# Notebook: Substitutions in a Minibinder Against a DinB-like Protein

The surface to be covered is a run of helix with a neighbouring helix end and loop beside it. It mixes greasy side chains with histidine, lysine and arginine. It belongs to a DinB-like domain-containing protein from Moritella, and the binder is a helical minibinder of 75 residues. All structures here are models, and whether a change helps or hurts binding is also a computed prediction, with no measurement behind it.

Target sequence: MVIDPVEQFRMVIKGNIEGVDQGVALLTSMTNDQYCMRAKPYVNSCIGEHLRHVLDLYYALKEHVGIIDYDVRRRGALVESCRVTGLCELHKIKTWLLSLQPSMMNNKMIMSTEISMVDTLVAQVETSLIRELIFVSSHAVHHYALMDISAKLCDFDTPDNMGVAPATLTALRNDASCVQ

Starting binder: SRYAYAVLYGVVADYVKDMTDDEIEEFIDDVLAKSDDEEKDAIILALKDARDGPAKLTDDEKDKISYAIDLAASQ

Structure prediction before any mutation:
Amino acid sequence: MVIDPVEQFRMVIKGNIEGVDQGVALLTSMTNDQYCMRAKPYVNSCIGEHLRHVLDLYYALKEHVGIIDYDVRRRGALVESCRVTGLCELHKIKTWLLSLQPSMMNNKMIMSTEISMVDTLVAQVETSLIRELIFVSSHAVHHYALMDISAKLCDFDTPDNMGVAPATLTALRNDASCVQ
Amino acid sequence: SRYAYAVLYGVVADYVKDMTDDEIEEFIDDVLAKSDDEEKDAIILALKDARDGPAKLTDDEKDKISYAIDLAASQ
Repeated sequence: MVIDPVEQFRMVIKGNIEGVDQGVALLTSMTNDQYCMRAKPYVNSCIGEHLRHVLDLYYALKEHVGIIDYDVRRRGALVESCRVTGLCELHKIKTWLLSLQPSMMNNKMIMSTEISMVDTLVAQVETSLIRELIFVSSHAVHHYALMDISAKLCDFDTPDNMGVAPATLTALRNDASCVQ
Repeated sequence: SRYAYAVLYGVVADYVKDMTDDEIEEFIDDVLAKSDDEEKDAIILALKDARDGPAKLTDDEKDKISYAIDLAASQ
């Protein structure tokens, strides 16, 4: 079955908003001290640093001029240590996602990223807005899973299904229906 | 200090002034959900400082910040 391209675009936007809402729920559920905790020796990063990275990906996509550069990183930015700033930025990204129009879905873009673990090698590839929204939302899920692990190691609770991939949630719903 | 909190939370006014009333309500609820009284007071102070400060704000922008203050104070 062929999905209507406009409906597919709306589904991708909805998935991204769900991911941003997951970040909002996480930050709403914790104190600023918890936002800054490091679960040493297992995790060297705090939740704030993971969220800053997720936001950096969204800002790279939102703010790009010709080339999307996912290697632009705001290390040391206030958002790494201020939960309230994180909420501000998440709400800003949500507003931007809600503003996106279907006419933009296949706009041609160039994505730039470092590819080598040992050398400074930059790949540049042709892409589209919809493809990058899928990439960024999937990467956000990865960081939410790491944040959830950090919270658990620091002995505080998080919202249900934090960082669980969409396909995994679908499988869990289907298994629960069958096992009743 | 109050000045340190005003600098730290001054960014809240920049976001609030461009929001709808429904967005402000949701945002303030999210921000204050796990805030202690000291942090809540600091956020309210930062909003008041931004509204009453030297920056040129439209009447609508000032009304948005005032609404956020009222919501935060009611919690």

On the target, the main helical stretch runs from R83 to T95 and includes V84, L87, C88, H91, K92 and K94. L78 and C82 lie just before it, while V24, T28, S29, M30, T31 and N32 form the neighbouring patch. In the starting model, the binder's helix 1 places L8 against the target's L78 and C82, Y9 against V84, and Y15 against C88 and K92. Helix 2 brings F27 to L87, C88 and H91, and D30 hydrogen-bonds to H91. In the loop that follows, K34 lies over S29, M30 and T31, and S35 hydrogen-bonds to R83. This design is the first lead.

## Step 1: M19H + F27Y

Two substitutions are made in the binder: M19H in the loop between helices 1 and 2, and F27Y in helix 2. The modelled interaction gets much weaker, and the current lead stays.

In the lead, M19 only grazes the target's H91, while F27 is buried against L87, C88 and H91. With both changes the model no longer settles on a trustworthy placement, so there are no new contacts to read. Tyrosine adds a polar hydroxyl to a ring that sits among largely greasy neighbours, which may be part of the cost, but the pair cannot be separated.

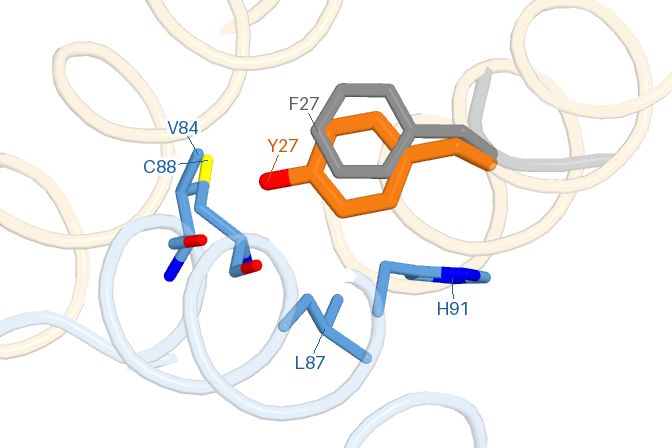
Close-up of F27Y laid onto the earlier design's pose, with the old side chain gray, the new one orange and the target's V84, L87, C88 and H91 blue. Each close-up shows one of several predicted models, with close polar atoms joined by dashes; some don't hold up in repeat predictions, and the text doesn't count them.

## Step 2: V11D + E23Y

V11D falls in helix 1 and E23Y near the start of helix 2. Together they are predicted to boost binding, and the pair becomes the current lead.

V11 had only a faint contact with the target's T85, and D11 has no steady one. E23 was at the fringe of T95; Y23 lies lightly along K94, T95 and L98. Elsewhere, the binder's L8 loses its packing on L78. The larger aromatic side chain at position 23 may offer more surface to this edge of the target, though the new contacts are thin and the gain belongs to the pair.

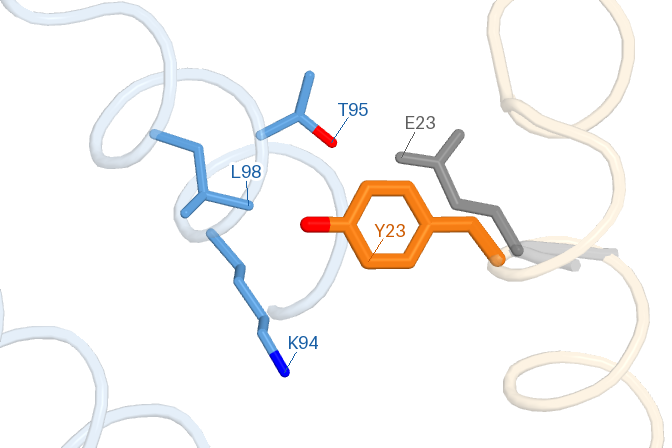
Close-up of E23Y, with the target's K94, T95 and L98.

## Step 3: Y15F + A42G

Y15F changes helix 1 and A42G changes helix 3. The modelled interaction gets stronger again, and both substitutions are carried forward.

Y15 rested on the target's C88; F15 rests on H91 and K92 instead. Position 42 has no steady target contact before or after. Around them, Y23 gains a hydrogen bond to H91 and D11 now packs on C88, although its negative charge sits near that of E89. F27 and D30 both let go of L87. Losing a hydroxyl may suit position 15, where the ring does the packing, but A42G could also contribute in a way the contacts do not show.

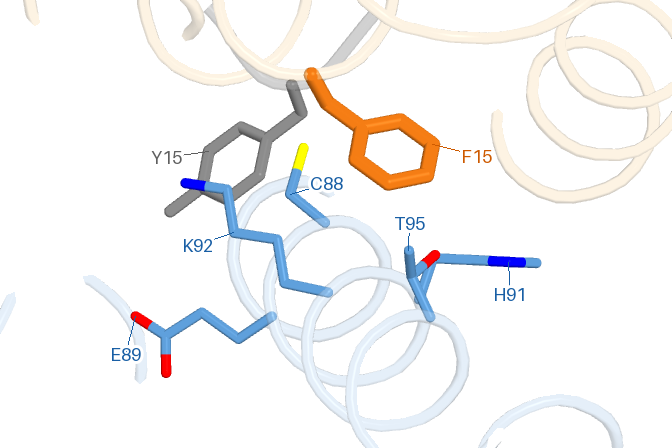
Close-up of Y15F, with the target's C88, E89, H91, K92 and T95.

## Step 4: K34D

One substitution, K34D, is made in the loop after helix 2. It is predicted to diminish binding severely, so the current lead stands.

K34 lies across the target's S29, M30 and T31. With aspartate there, the model finds no dependable pose. Aspartate is shorter and carries the opposite charge, so it probably cannot cover the same patch. Because nothing else changes, the predicted loss belongs to this position alone.

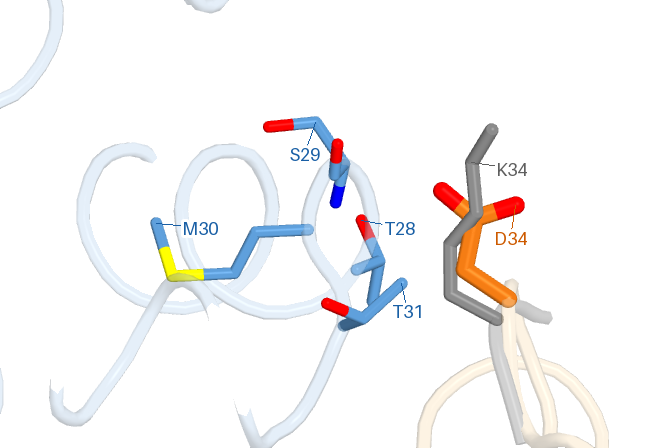
Close-up of K34D, with the target's T28, S29, M30 and T31.

## Step 5: D30L + K34T

D30L, late in helix 2, is joined by K34T in the loop. The modelled interaction gets much weaker, and neither substitution is kept.

In the lead, D30 packs on the target's T28 and hydrogen-bonds to H91, while K34 covers S29, M30 and T31. The double variant has no reliable placement. Leucine cannot form the side-chain hydrogen bond to H91, and threonine is much shorter than lysine; either loss, or both, could matter.

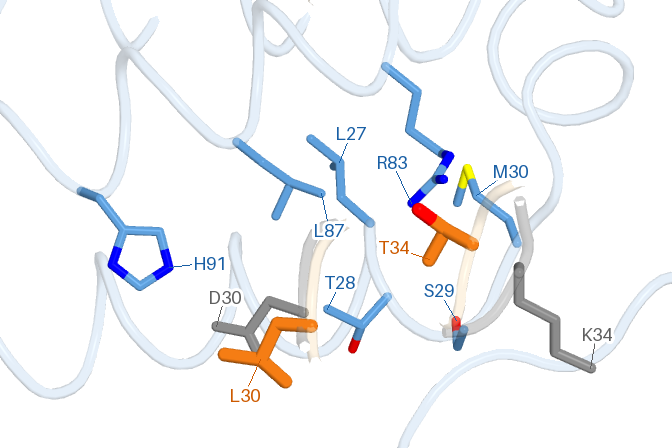
Close-up of D30L and K34T laid onto the earlier design's pose, with the target's L27, T28, S29, M30, R83, L87 and H91.

## Step 6: Y9Q + D11E

Both substitutions, Y9Q and D11E, are in helix 1. Binding is predicted to weaken plainly, though less drastically than in step 5, and the current lead is unchanged.

Y9 packs on the target's C82 and V84, whereas Q9 has no steady contact. E11 keeps the unfavourable closeness to E89 but gives up C88. Other contacts shuffle: F15 regains C88 and Y23 reaches K94, while L8 loses C82, V31 loses L87 and its backbone hydrogen bond to R83, and the binder's E26 comes near the like-charged D21 of the target. Swapping an aromatic ring for a polar amide beside V84 is a likely contributor, but D11E is not isolated.

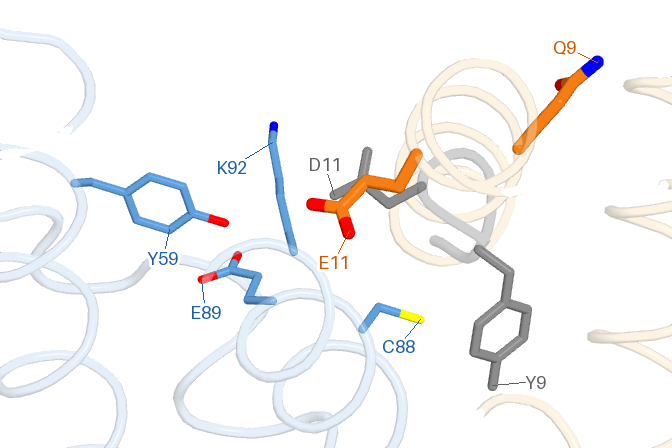
Close-up of Y9Q and D11E, with the old binder laid onto the new pose and the target's Y59, C88, E89 and K92.

## Step 7: F27H + E39R

F27H returns to the middle of helix 2, and E39R is near the start of helix 3. The pair is predicted to cut binding sharply, and the lead remains as it was.

F27 packs on the target's C88 and H91, and E39 lightly touches N32 and R83. No confident arrangement emerges for the variant. Histidine is more polar than phenylalanine, and arginine would bring a positive charge towards the target's own R83. Both are plausible faults, and the test does not say which counts more.

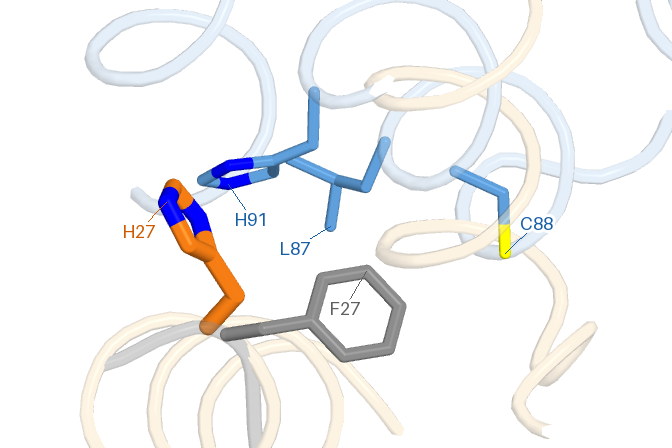
Close-up of F27H laid onto the earlier design's pose, with the target's L87, C88 and H91.

## Step 8: M19V + E39I

M19V is in the loop before helix 2, and E39I is again near the start of helix 3. The modelled interaction becomes far weaker, and the lead is retained.

Both original side chains have only marginal contacts, M19 with the target's T95 and E39 with N32 and R83. The variant gives no pose worth reading. Isoleucine removes a negative charge near R83, which might hurt, but such slight contacts do not really explain so large a predicted loss.

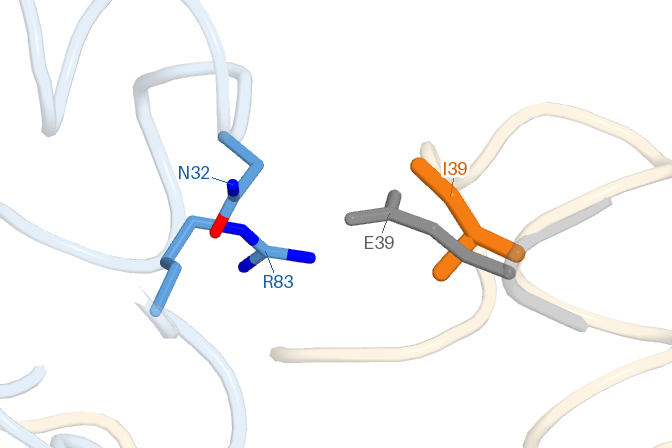
Close-up of E39I laid onto the earlier design's pose, with the target's N32 and R83.

## Step 9: A50M

A single substitution, A50M, is made in helix 3. It is predicted to boost binding by a large margin, and it becomes the current lead.

Neither A50 nor M50 has a steady contact with the target. The interface shifts elsewhere: the binder's V12 and F15 now pack on C88, and the backbone of A33 hydrogen-bonds to R83. In exchange, D11 loses its packing on C88, and V31 loses L87 and its own backbone bond to R83. Methionine is larger and greasier than alanine, so it may act through the binder's own packing, but the target contacts cannot show this.

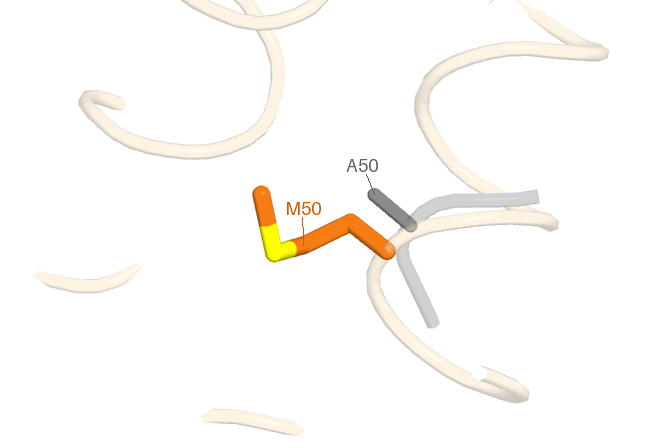
Close-up of A50M, where no target residue is close enough to be drawn.

## Step 10: K34P

K34P is tried alone in the loop after helix 2. The modelled interaction gets much weaker, and the current lead holds.

K34 now packs on the target's S29 and M30. The proline variant has no pose that can be trusted. Proline lacks lysine's long, charged side chain, so it probably leaves this patch uncovered.

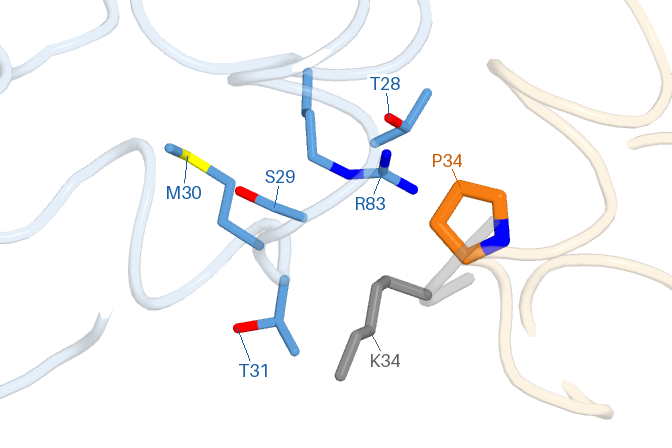
Close-up of K34P laid onto the earlier design's pose, with the target's T28, S29, M30, T31 and R83.

## Step 11: F27A + K34R

F27A in helix 2 comes with K34R in the loop. Binding is predicted to fall steeply, and neither change is adopted.

F27 packs on the target's C88 and H91, and K34 on S29 and M30. The model cannot place the variant with confidence. Alanine removes the whole ring, which is the more obvious loss, since arginine keeps both length and positive charge. Even so, K34R is never seen alone, so its own effect is unknown.

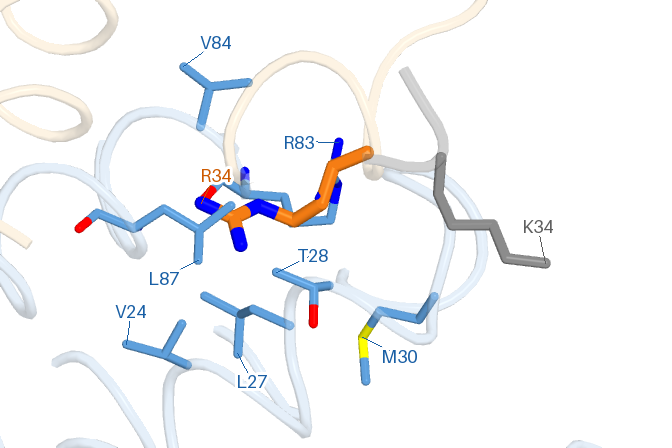
Close-up of K34R laid onto the earlier design's pose, with the target's V24, L27, T28, M30, R83, V84 and L87.

## Step 12: D11M + V31A

D11M is in helix 1 and V31A is near the end of helix 2. Together they are predicted to weaken binding greatly, and the lead is kept.

D11 barely reaches the target's C88 and K92, while M11 packs firmly on C88. V31 packs on V84; A31 loses that contact but makes a backbone hydrogen bond to R83. Farther off, V12 leaves C88, and E26 loses both its packing on H91 and its salt bridge with K94. The smaller alanine probably fills less space beside V84, yet the shared loss cannot be assigned to it.

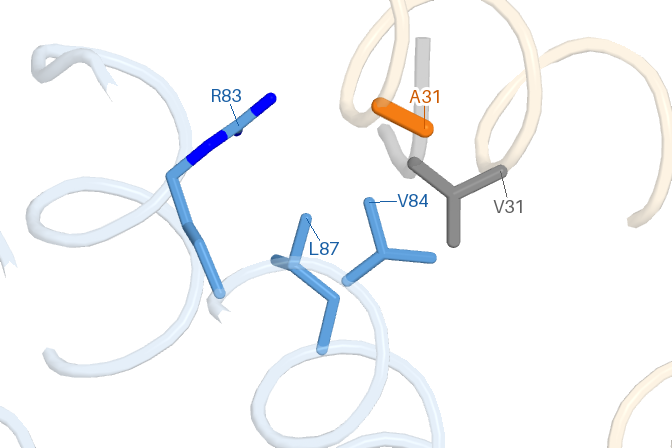
Close-up of V31A, with the target's R83, V84 and L87.

## Step 13: D11A + Y23F

D11A in helix 1 is paired with Y23F in helix 2. The modelled interaction gets much weaker, and the current lead stays in place.

Y23 hydrogen-bonds to the target's H91 and packs on H91 and T95; F23 has no steady contact. A11 keeps only a faint touch on C88. F15 also loses C88, and E26 again loses H91 and its salt bridge with K94, despite new contacts from V31 to R83 and from K34 to T31. Phenylalanine lacks the hydroxyl needed for tyrosine's hydrogen bond, a likely part of the loss, though D11A may share in it.

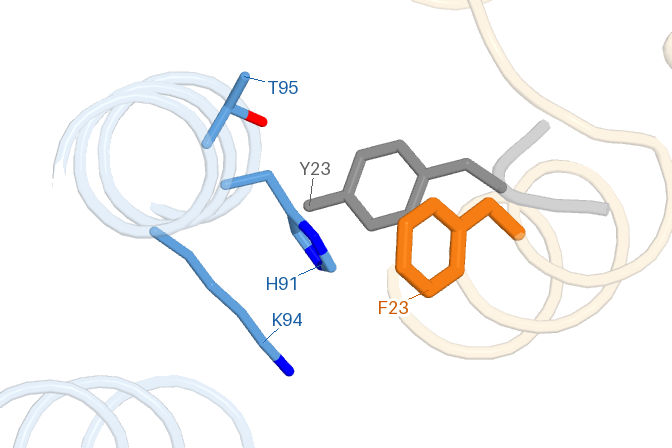
Close-up of Y23F, with the target's H91, K94 and T95.

## Step 14: F15E + S35W

F15E is in helix 1 and S35W in the loop after helix 2. The pair is predicted to diminish binding heavily, and the lead does not change.

F15 packs on the target's C88, H91 and K92, and S35 hydrogen-bonds to R83. The variant yields no dependable pose. Glutamate replaces a greasy ring with a charge, and tryptophan is far bulkier than serine, so either could disturb the interface.

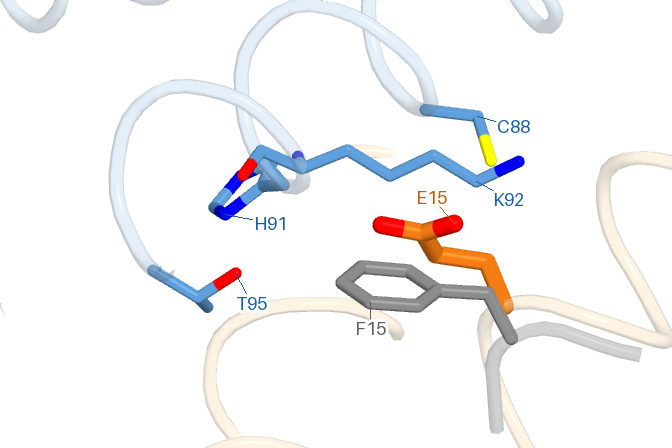
Close-up of F15E laid onto the earlier design's pose, with the target's C88, H91, K92 and T95.

## Step 15: K34D

K34D is made again, now on the lead that carries M50. Once more the modelled interaction gets much weaker, and the lead is not replaced.

K34 packs on the target's S29 and M30, and the aspartate variant again has no trustworthy placement. The improved background does not rescue it, which fits the idea that a short, negative side chain is a poor substitute here.

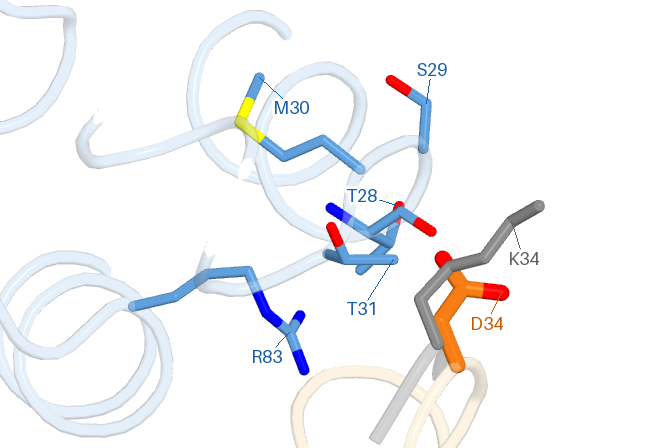
Close-up of K34D laid onto the earlier design's pose, with the target's T28, S29, M30, T31 and R83.

## The best design

The overall best is the lead from step 9, carrying V11D, E23Y, Y15F, A42G and A50M. Its binding is predicted to be far stronger than that of the starting design.

Final binder: SRYAYAVLYGDVADFVKDMTDDYIEEFIDDVLAKSDDEEKDGIILALKDMRDGPAKLTDDEKDKISYAIDLAASQ

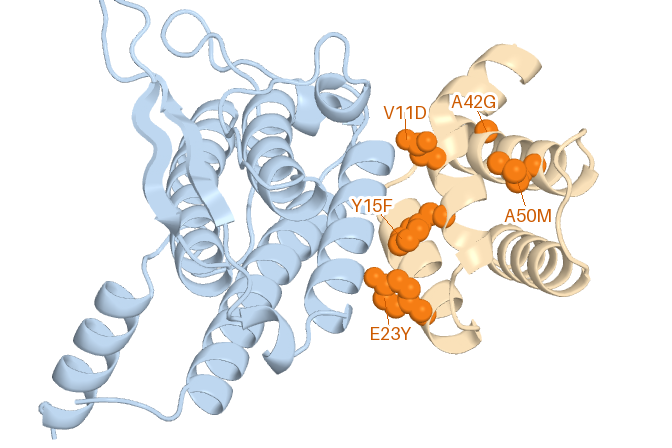
The whole final complex, with the target pale blue, the binder pale orange and the side chains that differ from the start shown as orange spheres.

## What this target wants from a binder

The predictions favor an aromatic face over the target's C88 and H91. Phenylalanine serves at positions 15 and 27; tyrosine, histidine and alanine at 27 all accompany large predicted losses, though always with a second change. Tyrosine suits position 23, where it can both pack and hydrogen-bond to H91. Nearby, E26 offers a negative charge to K94. At position 9, a tyrosine against V84 looks preferable to glutamine, again with the doubt of a paired test.

The clearest single-position lesson is K34. Aspartate, in two backgrounds, and proline each bring a large predicted loss on their own, so a long, positive side chain over S29 and M30 is worth keeping. D30, with its hydrogen bond to H91, and S35, with its bond to R83, are also best left alone, although their replacements were tested only in pairs.

What to avoid is shortening or reversing the charge at 34, placing a charge at 15, or trimming the aromatic ring at 27. Position 11 is less settled, because every change there came with another. Finally, A50M is a reminder that a substitution with no target contact can still carry a large predicted gain, so positions away from the interface deserve testing too.